Designing a nanobody against a Vibrionaceae CSD domain-containing protein

The target is a CSD domain-containing protein from Vibrionaceae.

Target sequence: MISHTGIIRSYNPTNRTGLITCDLGGDIRFFGANIASQGQPVSGSLVEFDMDDSSNSLQAVKIRFV

Starting nanobody, numbered sequentially along the chain: EVQLLESGGGEVQPGGSLRLSCAASGFTISDNVMSWYRQAPGKQREWVSTILVGGVTVYAESVKGRFTISRDNAKNTLYLQMSSLRAEDTAVYYCATTPRARRSRAGGGPDYWGQGTLVTVKP

All structures and outcomes here are computed, not measured.

The first trial is L52F/A106G. The binder's L52, in CDR2, rests against target I7 and D23, while A106, in CDR3, grazes target F65. The modelled interface improves, and this design becomes the incumbent. F52 keeps leucine's partners and adds target G6 and L46, while G106 stays peripheral. The broader ring probably covers this partly hydrophobic patch better, though either substitution could contribute.

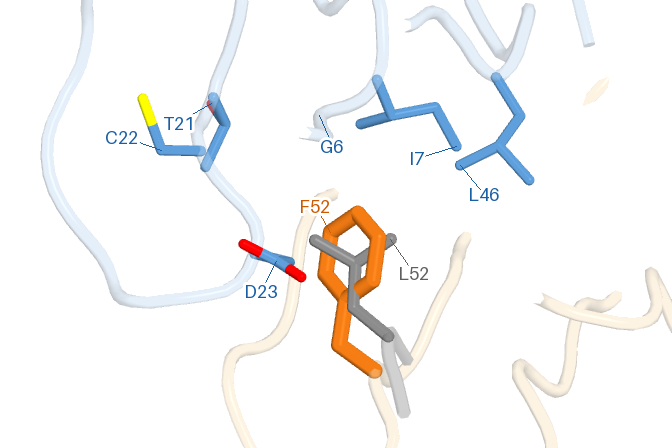
L52F beside target G6, I7, D23 and L46, with the old side chain gray, the new one orange and target residues blue. In every panel, a dashed line is a polar contact in that particular model; a bond that most other predictions lack is treated as absent in the text.

Next comes R100H/G106V, both in CDR3. R100 has no stable partner, and G106 brushes target Q38 and F65. Predicted affinity is essentially unchanged, so the incumbent stays. Neither new residue settles against the target, which may explain the indifference.

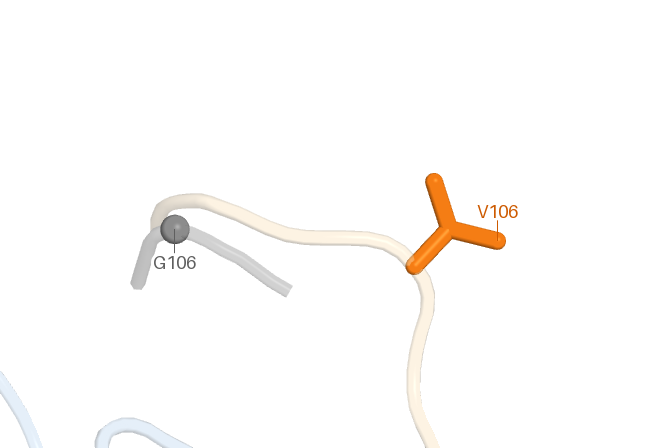
G106V, with the old binder superimposed on the new pose and no target residue near enough to draw.

V58T/G106L changes the same glycine along with CDR2's V58, which sits against target I7 and T21. This is a poorer predicted binder. The nanobody docks differently, with T58 skimming target L58 and L106 against target T5 and V66. Swapping a valine methyl for a hydroxyl may weaken the original patch, or the leucine may favor another.

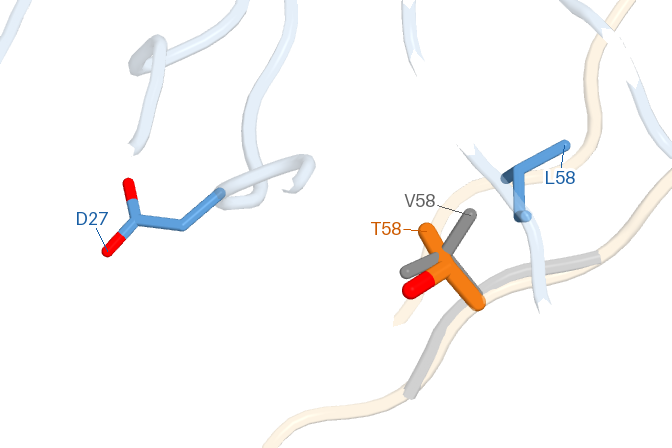
V58T near target D27 and L58, with the old binder superimposed on the new pose.

In V33P/F52Y, CDR1's V33 currently lacks a steady contact, whereas F52 covers target G6, I7, D23 and L46. Predicted affinity decreases sharply, and no reliable binding pose emerges. Tyrosine's hydroxyl may be costly to bury, and proline may distort the backbone.

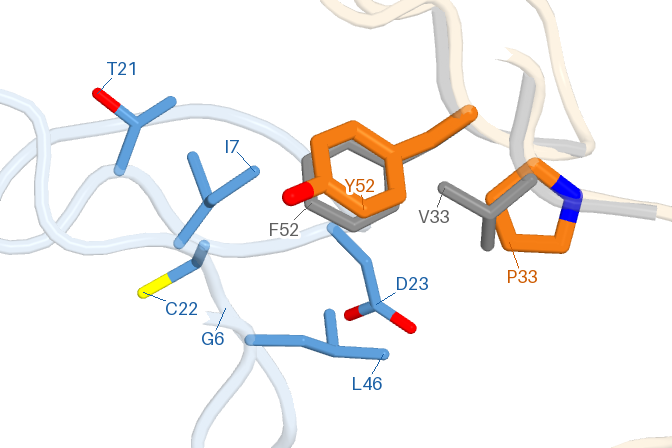
F52Y and V33P overlaid on the earlier pose, near target G6, I7, D23 and L46.

T50V/V58Q alters two CDR2 residues that lean on target I7, with V58 also meeting target T21. The pair is predicted to be harmful, and the binder's placement becomes uncertain. Both polar replacements for V58 have now fared poorly, hinting at a hydrophobic preference, although neither is tested alone.

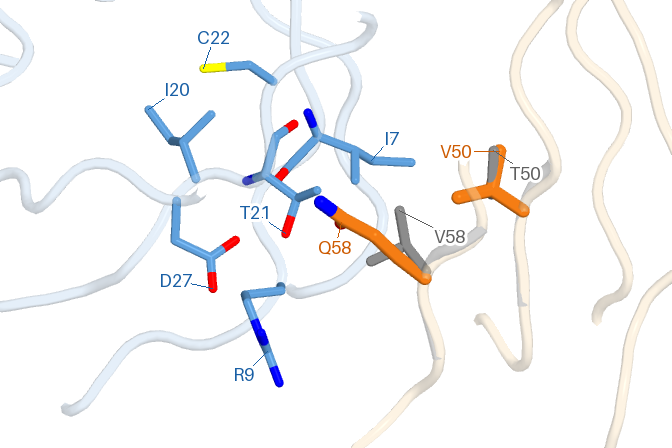
V58Q and T50V overlaid on the earlier pose, near target I7, R9 and T21.

F52H/S104H replaces the ring over target I7 and a CDR3 serine lightly touching target F65 and V66. The modelled interface deteriorates badly, leaving no dependable pose. Histidine is smaller and more polar than phenylalanine, and plausibly a worse match for the target's I7 and L46.

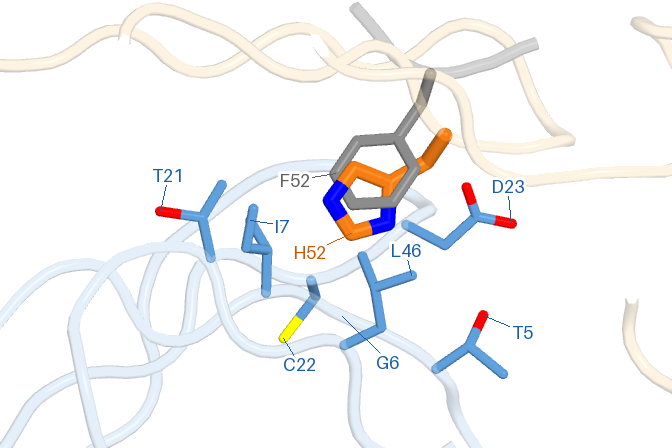
F52H among target G6, I7, D23 and L46.

Within CDR3, R102A/S104I changes that serine and an arginine with no lasting contact. The substitutions are predicted to be harmless but are not kept. Neither new side chain engages the target. The binder's G108 gains backbone hydrogen bonds with target L46 and V66, yet these bring no net benefit.

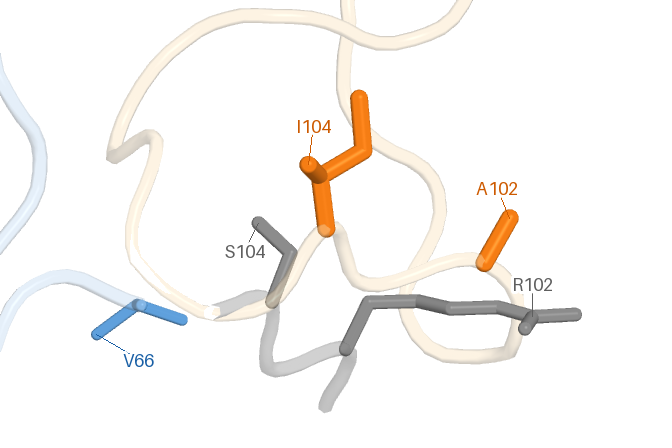
S104I and R102A, shown with target V66.

F52L/S104P again takes the phenylalanine from the target's I7 patch and the serine from beside its F65 and V66. The result is a far poorer predicted binder that cannot be placed with confidence. Since the starting design docks with leucine at 52, proline's restriction of CDR3 may share the blame.

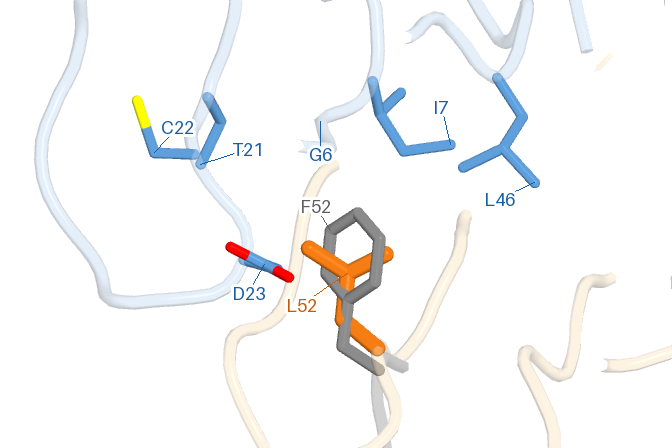
F52L beside target G6, I7, D23 and L46.

The next trial is V56Y/R103I. V56, in CDR2, lies along target D23, L24 and G25, and R103, in CDR3, forms a salt bridge with target E48. The change is expected to reduce affinity. No trustworthy pose remains, but isoleucine cannot form a salt bridge, and tyrosine may crowd the target's loop.

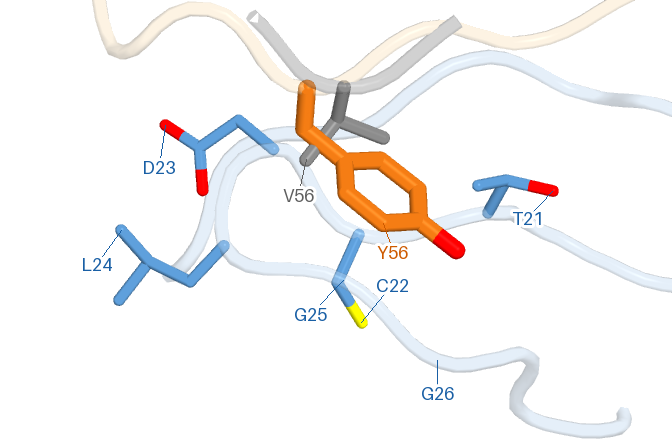
V56Y alongside target residues T21 through G26.

P99L/G107D changes two CDR3 residues: P99 has no steady partner, and G107 skims target F65 and V66. Predicted affinity increases greatly, making this the incumbent. L99 stays unengaged and D107 only grazes target S45 and F65, but the neighboring G108 gains a backbone hydrogen bond with target L46. The loop may be better shaped for binding. That bond also appeared with R102A/S104I without a net gain, so contacts alone do not explain the jump.

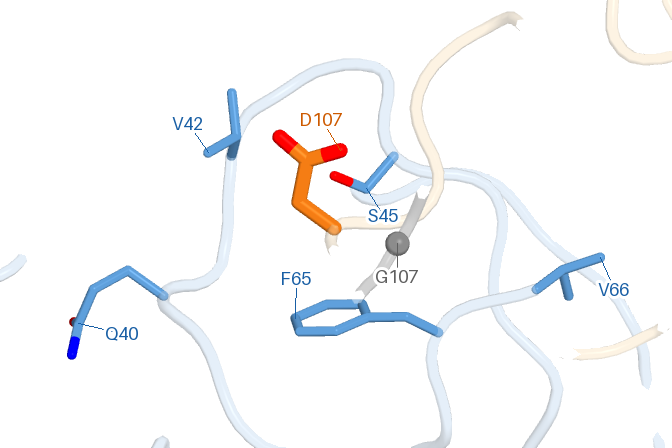
G107D near target S45, F65 and V66.

T98W/S104W puts two tryptophans into CDR3, where T98 makes no consistent contact and S104 brushes target F65 and V66. The pair is predicted to be helpful and is carried forward. W98 lies against target I7 and L46, and the binder's V33 regains a contact with L46. W104 finds no partner, so hydrophobic burial at 98 is the likelier cause.

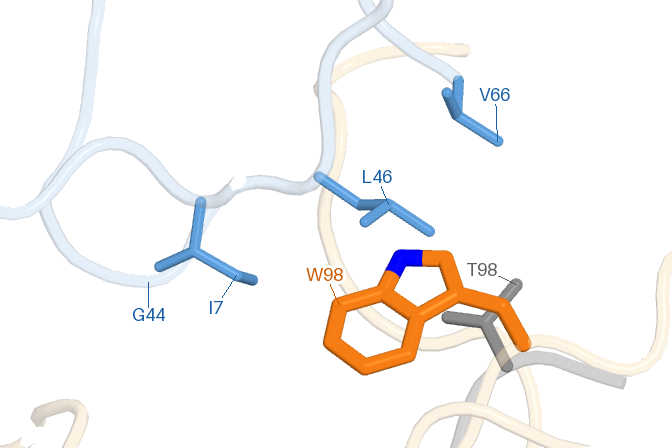
T98W beside target I7, G44, L46 and V66.

W98I/W104D replaces both tryptophans, one on target I7 and L46 and the other free. Predicted affinity holds about level, and the incumbent stands. I98 retains target L46, and D104 is unengaged. The framework's Y37 loses a hydrogen bond to the backbone of target G44, while the binder's R100 gains one to the backbone of target V66, perhaps compensating.

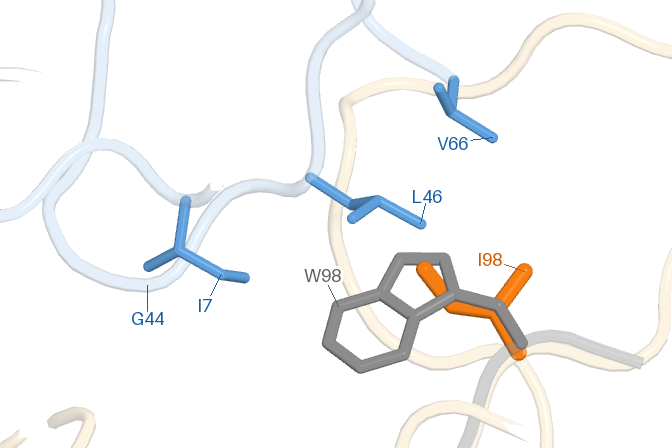
W98I near target I7, G44, L46 and V66.

With W98V/D107V, the same W98 changes alongside D107, which in the incumbent makes a backbone hydrogen bond to target S45. The modelled interface deteriorates severely. V98 reaches only target L46, V107 has no stable contact, and the binder's V33, Y37 and F52 lose target L46, G44 and C22 respectively. Shrinking residue 98 while disturbing 107 may loosen CDR3 and its neighbors.

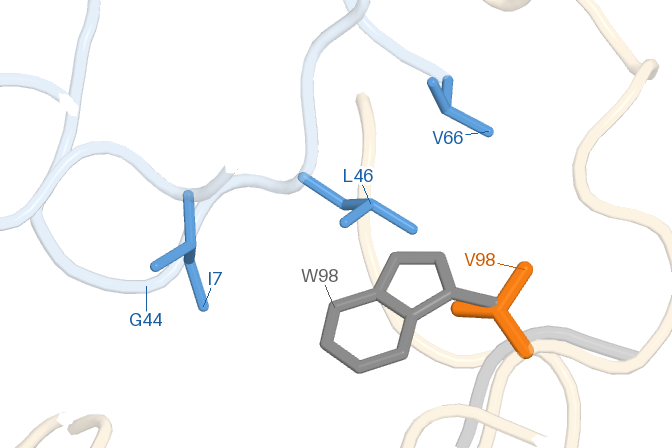
W98V with target I7, G44, L46 and V66.

W98T/G106P replaces the tryptophan on target I7 and L46 and a glycine just touching target F65 and V66. It is expected to reduce affinity greatly. T98 disengages, P106 merely grazes target Q38, and the binder's V33 and Y37 contacts disappear. Earlier incumbents tolerated T98, so a stiffened loop may compound the lost packing.

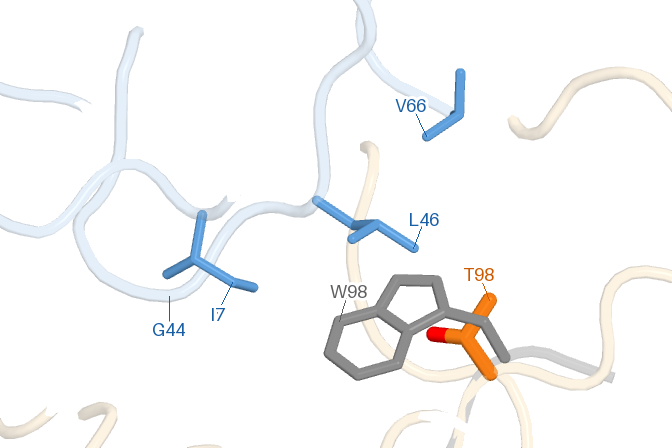
W98T beside target I7, G44, L46 and V66.

F52Y/W98T changes two aromatics that share target I7, with F52 also meeting target G6, C22 and D23. This is a much poorer predicted binder, without a convincing pose. Both substitutions bring hydroxyls to a hydrophobic patch, a plausible penalty, though their effects cannot be separated.

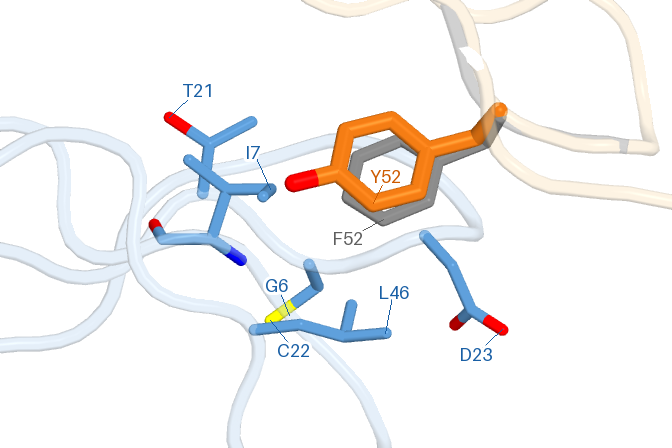
F52Y overlaid on the earlier pose, near target G6, I7, C22 and D23.

In T50W/G109T, T50 rests on target I7 and CDR3's G109 brushes target S45. Predicted affinity decreases steeply. W50 reaches target I7 and G44, and T109 has no steady partner. The framework's W47 loses its packing against target I7, R9 and G44, though it gains a hydrogen bond to target S43. The new tryptophan seems to displace a useful neighbor.

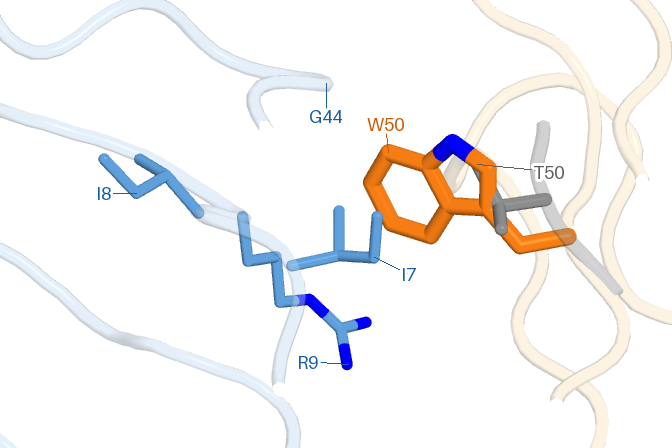
T50W among target I7, I8, R9 and G44.

F52R/D107F replaces the ring on target G6, I7, C22 and D23 and the aspartate bonded to target S45. The combination is predicted to be very harmful, and the docking is unresolved. Burying a charge at 52 is probably costly, and a hydrophobic residue at 107 may unsettle the loop.

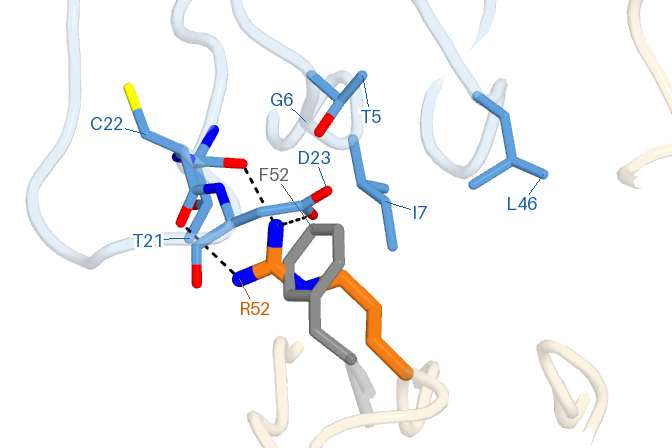
F52R near target G6, I7, C22 and D23.

W98I/G106Y revisits the tryptophan on target I7 and L46 and the glycine beside target F65 and V66. The modelled interface deteriorates sharply. I98 keeps only target L46, Y106 touches as lightly as glycine did, and the binder's V33 and Y37 contacts are lost. Because W98I was tolerated with W104D, suspicion falls on losing glycine's flexibility, unless that aspartate was compensating.

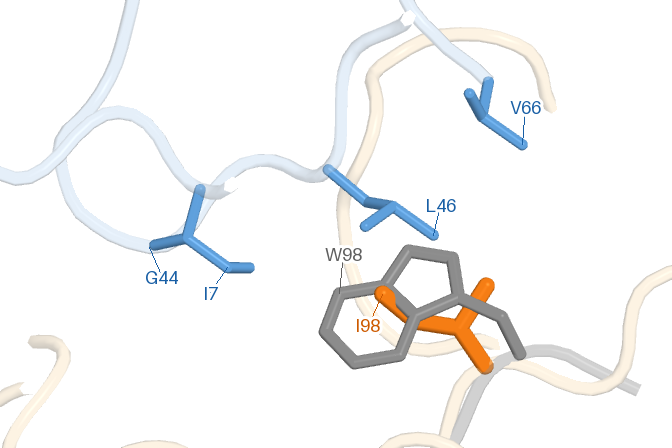
W98I shown with target I7, G44, L46 and V66.

The best design carries L52F/T98W/P99L/S104W/A106G/G107D. It is a far better predicted binder than the start, with a confidently modelled interface.

Final sequence: EVQLLESGGGEVQPGGSLRLSCAASGFTISDNVMSWYRQAPGKQREWVSTIFVGGVTVYAESVKGRFTISRDNAKNTLYLQMSSLRAEDTAVYYCATWLRARRWRGDGGPDYWGQGTLVTVKP

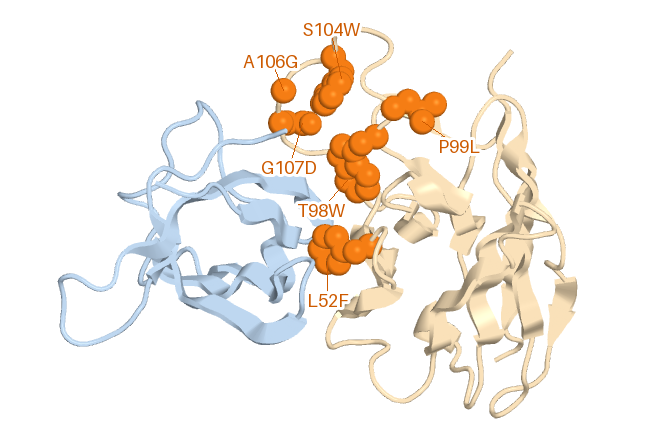
The whole final complex, with the target pale blue, the binder pale orange and side chains that differ from the start as orange spheres.

For this target, the predictions favor hydrophobic cover over its strand residues I7 and L46. The binder's W47, T50, F52, V58 and W98 surround the first, while V33 and W98 cover the second. Phenylalanine is preferred at 52 and a large hydrophobic residue at 98, where tryptophan serves and isoleucine can suffice in one combination. Compact side chains suit 50, 56 and 58.

The predictions also favor hydrogen bonds along target G44, S45 and L46, made by the binder's Y37, D107 and G108. That argues for keeping L99 with D107, and a flexible glycine at 106. The changes to avoid, all inferred from paired substitutions, are polar groups at 52 or 58, bulky aromatics at 50 or 56, hydrophobic residues at 107, and proline at 33, 104 or 106.